# Recognition of the Protease Prp by a Designed Minibinder

A lone tyrosine, carried on a loop, was the only aromatic residue in an otherwise largely helical site of aliphatic, polar and charged side chains. The site belonged to the target, the ribosomal processing cysteine protease Prp from Proteinivoraceae. However plausible, the structures and binding effects described here were computed, and none was measured.

Target sequence: MVKVSFKKEKENYVGYEIVGHSGYSQHGEDIVCAAISALAQTTLLGIKKLVTEDLTYDVRSGYLKVTYPKKLTEKQRADVNLLTEAMFLGLREIEKQYEKYLKVSIVSI

Starting minibinder, 89 residues: SFFFFFFSLGIDEEEAEEALEEVIEVADEELEEELKKLSNKGGKDLVEIILEHLPVIAKVYKKNQNISEKEFREGIREAARLALEALRS

The binder laid its third helix across the site, with His53 hydrogen-bonded to target Thr43. Its fourth helix, part of its second and an N-terminal loop made the remaining contacts. Each step applied a set of swaps to the baseline, the best binder up to that point.

## Step 1. Leu38Phe + Ile50Asp + Val56Leu

Applied to the baseline, Leu38Phe + Ile50Asp + Val56Leu was predicted to disfavor binding strongly. Binder Leu38 had rested on target Ile31, binder Ile50 on target Ala35 and Ala38, and binder Val56 on target Leu82 and Ala86. The variant could not be placed reliably. Burying a carboxylate against alanine methyl groups was a likely cost, though either enlarged side chain could also have interfered.

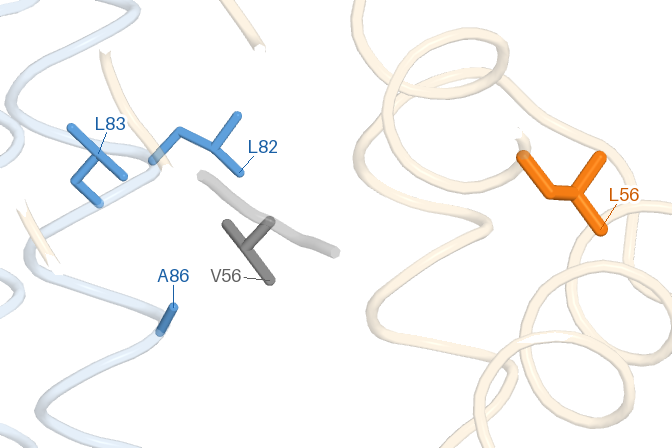
Val56Leu, overlaid on the earlier pose near target Leu82, Leu83 and Ala86, with the old side chain gray, the new one orange and target residues blue. Each close-up shows one of several predicted models, with close polar atoms joined by dashes; the text counts only contacts that most of the models share.

## Step 2. Tyr61Val + Asn64Pro

The binder was modified through Tyr61Val + Asn64Pro, and its predicted affinity fell steeply. Binder Tyr61, late in helix 3, had leaned on target Leu50, whose backbone was hydrogen-bonded to binder Asn64 in the following loop. No dependable complex emerged, perhaps because valine lacks the ring's reach and proline cannot donate a hydrogen bond.

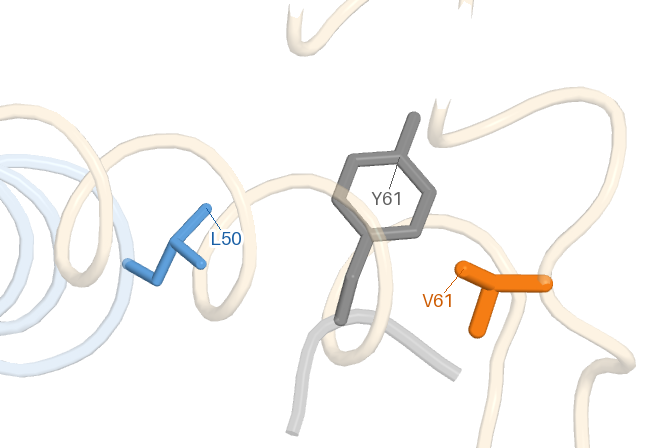
Tyr61Val, overlaid on the earlier pose beside target Leu50.

## Step 3. Gly43Met + Asp45Phe

Once the binder underwent Gly43Met + Asp45Phe, its complex was expected to form far less readily. Early in helix 3, binder Gly43 had grazed target Ile31, while binder Asp45 had touched target Gln97 and hydrogen-bonded to target Tyr98, the lone tyrosine. Both swaps added bulk, but the new arrangement was too uncertain to implicate either.

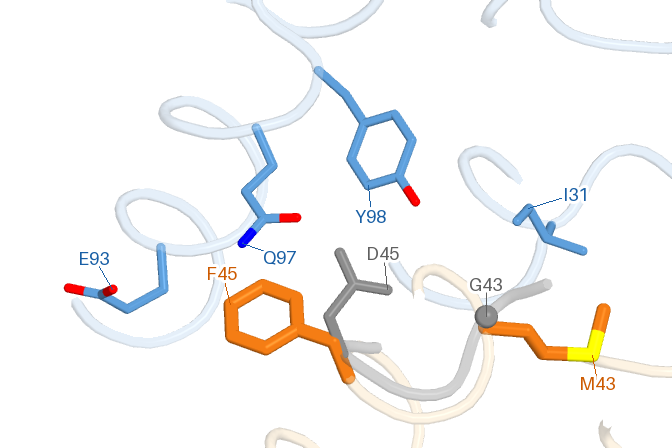
Asp45Phe and Gly43Met with target Ile31, Glu93, Gln97 and Tyr98.

## Step 4. Gln65Leu + Ala86Leu

For Gln65Leu + Ala86Leu, the computed call was binding much weakened relative to the baseline. Binder Gln65, in a loop, had made no lasting contact, whereas binder Ala86 in helix 4 had sat against target Ala38. Leucine may have been too large for that close approach, although there was no trustworthy pose to confirm it.

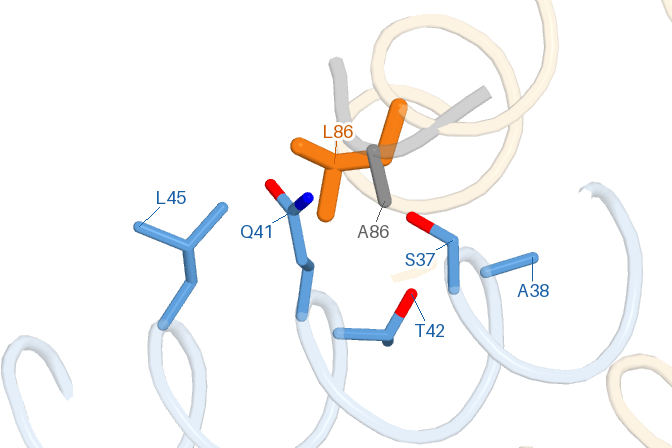
Ala86Leu, overlaid on the earlier pose near target Ser37, Ala38, Gln41 and Thr42.

## Step 5. Leu38Glu + Asp45Ile + Leu82Val

Owing to Leu38Glu + Asp45Ile + Leu82Val, the modelled complex weakened greatly, and its geometry was left in doubt. The swaps put a charge where the binder had met target Ile31, removed the hydrogen-bond partner of target Tyr98, and shortened the helix 4 side chain lying on target Leu45. Any of these could have contributed. The starting design remained the baseline.

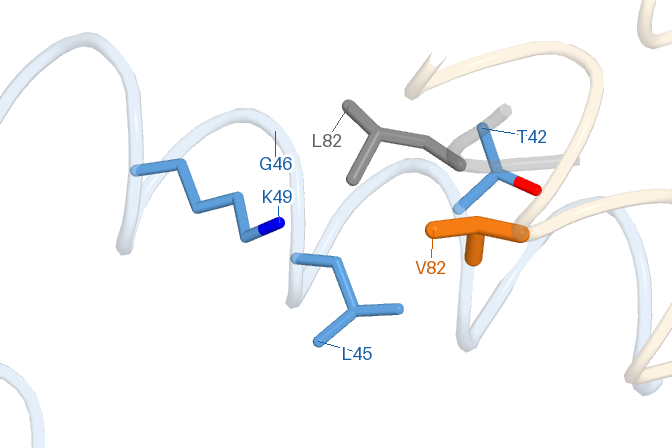
Leu82Val, overlaid on the earlier pose near target Thr42, Leu45, Gly46 and Lys49.

## Step 6. Phe5Tyr + Asn64Arg + Ala79Phe

Applied to the baseline, Phe5Tyr + Asn64Arg + Ala79Phe was predicted to favor binding strongly, and all three swaps were carried forward. Binder Ala79 in helix 4 had lacked a steady partner, but phenylalanine there reached target Thr42, Leu45, Gly46, Lys49 and Leu50. A glycine leaves a hollow on a helix surface, which the ring plausibly filled.

Binder Tyr5 kept the loop's contact with target Leu89 and added packing and a backbone hydrogen bond at target Ala86. Binder Arg64 lay against target Leu50, replacing the asparagine's hydrogen bond. The gain belonged to the set as a whole.

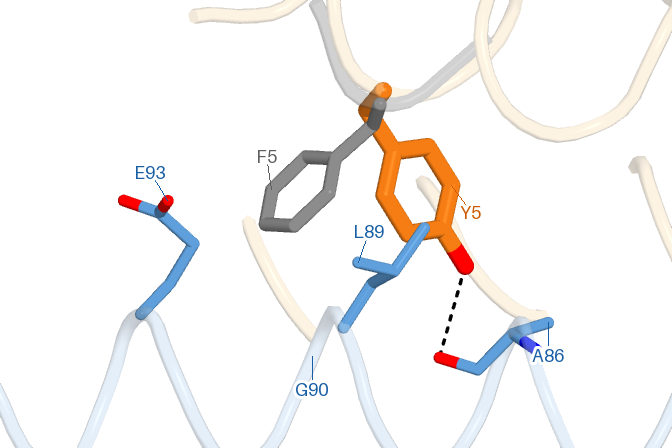
Phe5Tyr with target Ala86, Leu89, Gly90 and Glu93.

## Step 7. Asp28Thr + Gly75Glu

Asp28Thr + Gly75Glu modified the binder next, and its computed affinity dropped sharply. Binder position 28, in a loop, had no steady target contact in either form. Binder Glu75 gave a previously idle helix 4 position a salt bridge to target Lys49, but binder Tyr61 lost that lysine and binder Phe79 lost target Thr42. The new ion pair may have drawn the lysine away from more useful packing.

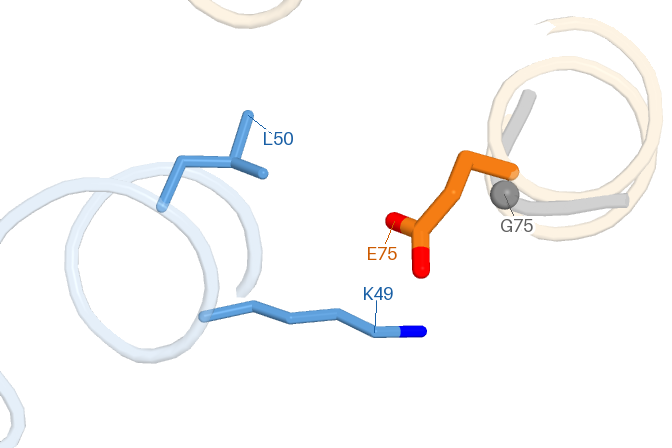
Gly75Glu with target Lys49 and Leu50.

## Step 8. Leu31Val + Asp45Phe + Gln65Leu

With Leu31Val + Asp45Phe + Gln65Leu, the complex was expected to form much less readily. Binder Phe45 gave up the aspartate's hydrogen bond and lay against target Glu93, Gln97 and Tyr98, while binder Tyr61 slipped off target Lys49. Binder positions 31 and 65 had no lasting target contact before or after. The contacts hardly explained so large a loss; shortening Leu31 in helix 2 might have disturbed the binder's own fold.

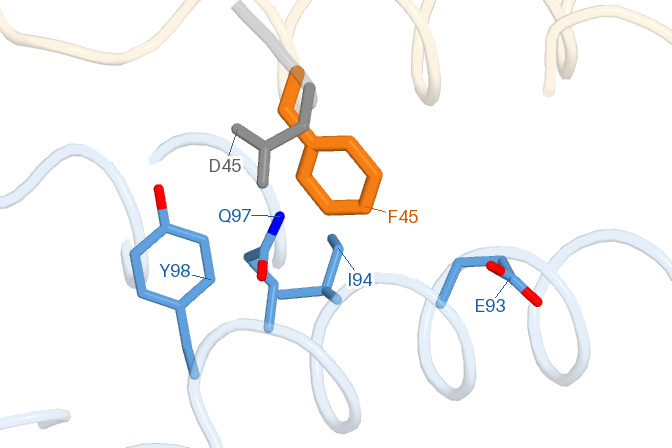
Asp45Phe with target Glu93, Ile94, Gln97 and Tyr98.

## Step 9. Tyr5Phe + Lys59Leu + Phe79Ala

For Tyr5Phe + Lys59Leu + Phe79Ala, the prediction was weaker binding than the baseline's. Binder Phe5 lacked the hydroxyl that had bonded to target Ala86, and binder Ala79 merely brushed target Thr42 and Leu45. Binder Leu59 lost the lysine's faint touch on target Leu82, and the salt bridge from binder Lys63 to target Asp79 disappeared. The result supported the value of binder Tyr5 and Phe79 without separating them.

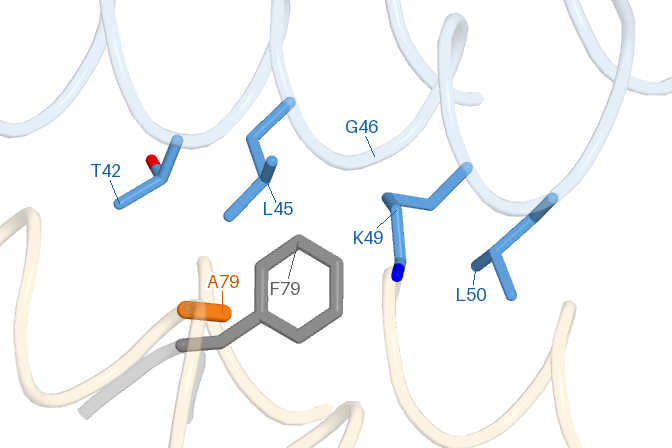
Phe79Ala with target Thr42, Leu45, Gly46, Lys49 and Leu50.

## Step 10. Asp45Phe + Ile50Val

Owing to Asp45Phe + Ile50Val, the modelled complex strengthened, and this variant became the baseline. Binder Phe45 traded the hydrogen bond for broader packing across target Glu93, Ile94, Gln97 and Tyr98. Binder Val50 kept target Ala35 and Ala38 and added target Leu39.

The smaller valine may have let helix 3 settle differently, for contacts changed elsewhere too. Binder Phe4 reached target Glu93, and binder Tyr5 met target Gly90 but lost its hydrogen bond. Binder Phe79 and Ala86 left target Thr42 and Ser37, respectively. Since Asp45Phe had also appeared in two losing sets, its effect could not be judged apart from its companions.

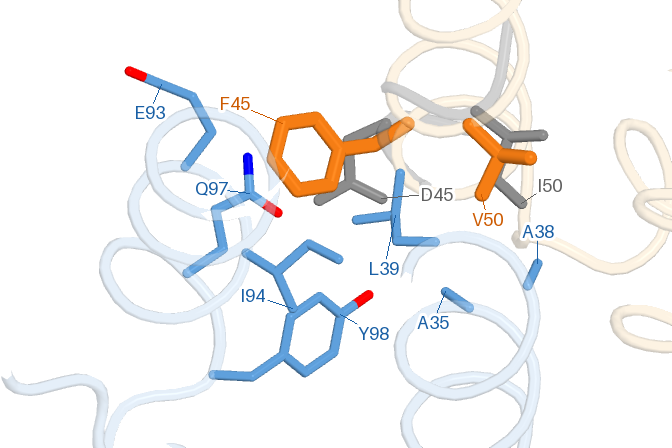
Asp45Phe and Ile50Val with target Ala35, Ala38, Leu39, Glu93, Ile94, Gln97 and Tyr98.

## Step 11. Ser39Glu + Glu52Met + Gln65Leu

Applied to the baseline, Ser39Glu + Glu52Met + Gln65Leu was predicted to be roughly binding-neutral, and it was not kept. None of these binder positions, in helix 2, helix 3 and a loop, engaged the target steadily in either form. Binder Tyr5 regained its hydrogen bond as the N-terminal loop let go of target Gly90 and Glu93, apparently an even trade.

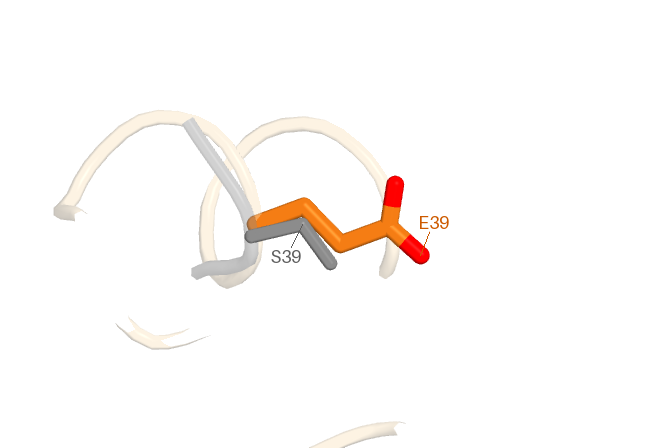
Ser39Glu, with no target residue near enough to be drawn.

## Step 12. Glu52Met + Tyr61Val

The binder was altered through Glu52Met + Tyr61Val, and its predicted affinity fell a long way. Binder Met52 again found no partner. Binder Val61 still touched target Leu50 but no longer target Lys49, which also parted from binder Phe79. Because Glu52Met had been tolerated in step 11, removal of the tyrosine was the likelier cause.

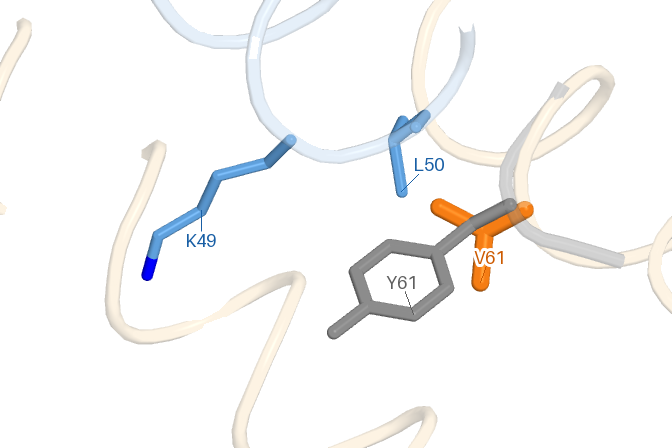
Tyr61Val with target Lys49 and Leu50.

## Step 13. Leu46Ile + Tyr61Val + Gln65Leu

After the binder underwent Leu46Ile + Tyr61Val + Gln65Leu, its complex was expected to form far less readily, and no convincing pose was found. Binder Leu46 in helix 3 had nestled among target Ile31, Val32, Ala35, Ile94 and Tyr98. Isoleucine branches nearer the backbone and might have fitted poorly, but Tyr61Val was already suspect and could have accounted for the loss.

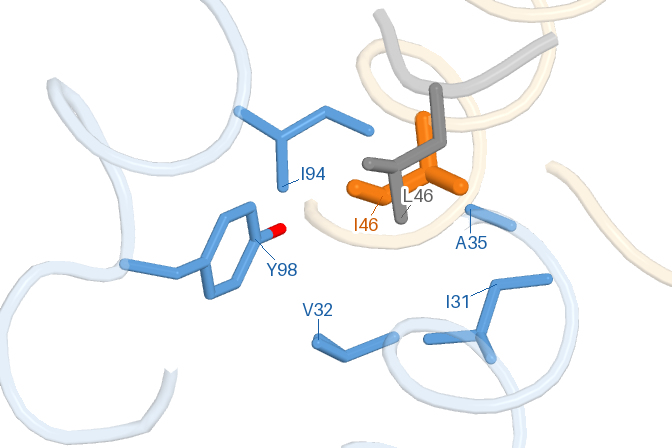
Leu46Ile with target Ile31, Val32, Ala35, Ile94 and Tyr98.

## Step 14. Tyr5Arg + Phe45Leu + Tyr61Leu

For Tyr5Arg + Phe45Leu + Tyr61Leu, the computed call was greatly weakened binding. With three rings removed, the binder shifted on the target. Its Arg5 left target Ala86, Leu89 and Gly90 and only skimmed target Glu93, while its Leu45 held nothing steadily. Binder Leu61 kept target Leu50 but exchanged target Lys49 for Leu83. The leucines suggested that hydrophobicity alone could not replace a ring's breadth.

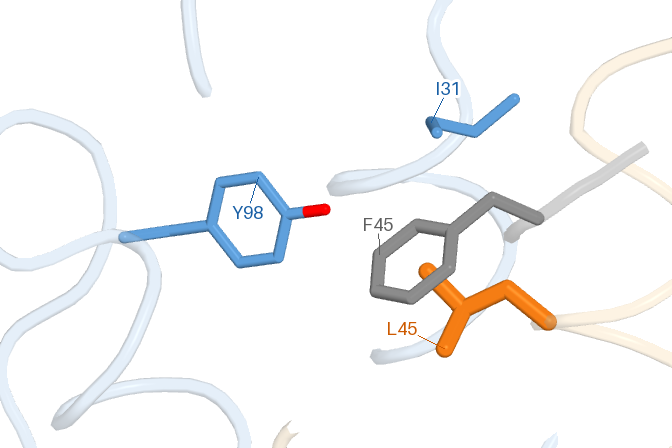
Phe45Leu near target Ile31 and Tyr98, with the old binder overlaid on the new pose.

## Step 15. Ser8Lys + Val50Ala + Arg64Asn

Owing to Ser8Lys + Val50Ala + Arg64Asn, the predicted complex weakened severely. Binder Lys8 lost the serine's contact with target Leu89, and binder Ala50 scarcely reached target Ala35, Ala38 and Leu39, probably leaving that space underfilled. Binder Asn64 hydrogen-bonded to target Asp79, but both it and binder Phe79 came away from target Leu50.

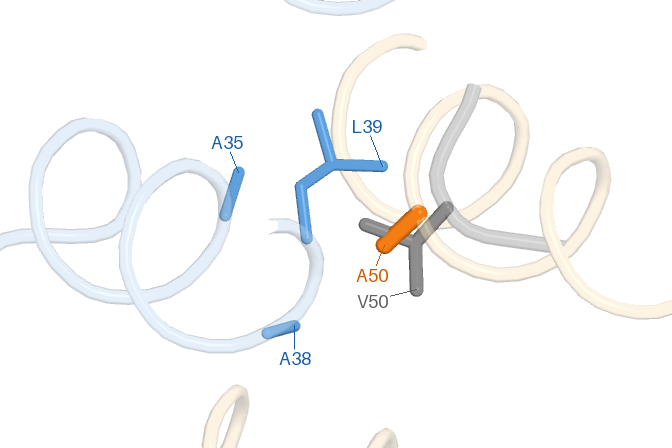
Val50Ala with target Ala35, Ala38 and Leu39.

## Step 16. Ser8Tyr + Glu78Pro

Applied to the baseline, Ser8Tyr + Glu78Pro was computed to disfavor binding. Binder Tyr8 kept target Leu89 and gained a hydrogen bond to target Glu85, although its loop neighbors Phe4 and Tyr5 lost some packing. Binder Pro78 forfeited the glutamate's salt bridge to target Lys49 and its contact with target Leu45. Proline may also have distorted helix 4.

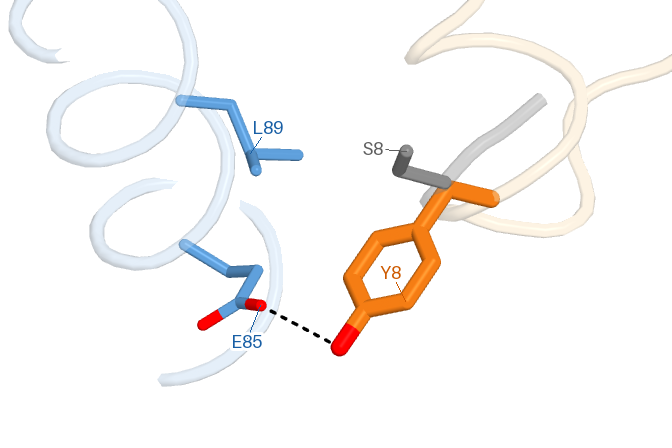
Ser8Tyr with target Glu85 and Leu89.

## Step 17. Val56Pro + Glu78Lys + Ala86Asn

Val56Pro + Glu78Lys + Ala86Asn modified the binder, and its expected affinity dropped steeply. Binder Pro56, a likely source of strain within helix 3, kept target Ala86 but lost target Leu82. Binder Lys78 disengaged, plausibly repelled by target Lys49. Binder Asn86 replaced packing on target Ala38 with a hydrogen bond to target Gln41, which did not rescue the set.

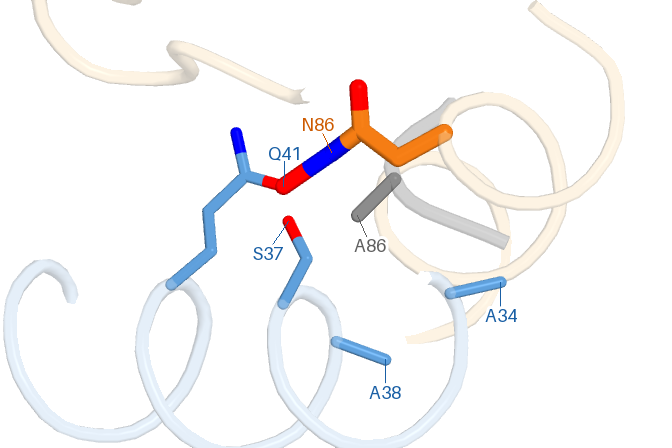
Ala86Asn with target Ala34, Ser37, Ala38 and Gln41.

## Step 18. Phe45Lys + Tyr61Phe + Phe79Glu

With Phe45Lys + Tyr61Phe + Phe79Glu, the complex was predicted to form far less readily. The binder moved, its Lys45 retaining only target Gln97, its Phe61 only target Leu50 and its Glu79 only target Leu45. Charged side chains probably suited the surfaces vacated by the rings poorly, and the cost of losing the tyrosine hydroxyl could not be separated out.

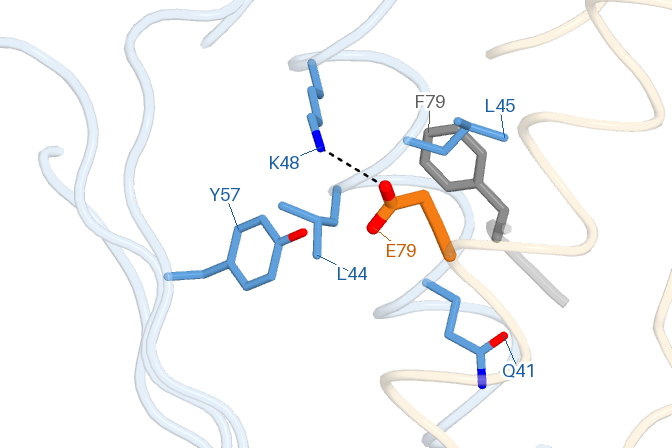
Phe79Glu near target Gln41, Leu44, Leu45, Lys48 and Tyr57, with the old binder overlaid on the new pose.

## The resulting design and what the target favored

The best design was that of step 10, predicted to bind far better than the start. It carried Phe5Tyr + Asp45Phe + Ile50Val + Asn64Arg + Ala79Phe.

Final sequence: SFFFYFFSLGIDEEEAEEALEEVIEVADEELEEELKKLSNKGGKFLVEIVLEHLPVIAKVYKKRQNISEKEFREGIREFARLALEALRS

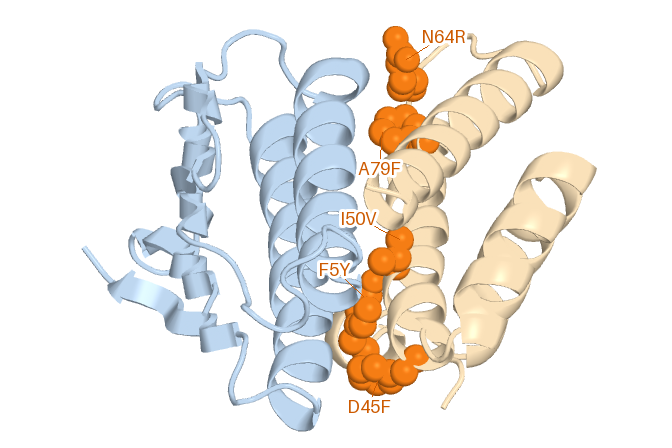
The whole final complex, with the target pale blue, the binder pale orange and side chains that differ from the start as orange spheres.

The predictions favored an unbroken helix 3 with a largely nonpolar face, made of binder Leu46, Ile49, Val50, Val56, Ile57 and Val60 around the hydrogen-bonding His53. Binder position 50 appeared to need a medium aliphatic side chain, and binder position 86 a small one. Aromatic rings were favored around this core: binder Tyr5 by target Leu89, binder Phe45 by target Tyr98, binder Phe79 over target Gly46, and binder Tyr61 against target Lys49 and Leu50. At the rim, the preferred design laid binder Arg64 on target Leu50 and paired binder Glu78 and Lys63 with target Lys49 and Asp79, respectively.

Because the swaps always came in groups, these assignments remained inferences. On that evidence, the predictions disfavored removing the rings, putting charges at nonpolar contacts, placing proline in the contact helices, and gaining a polar bond at the expense of established packing.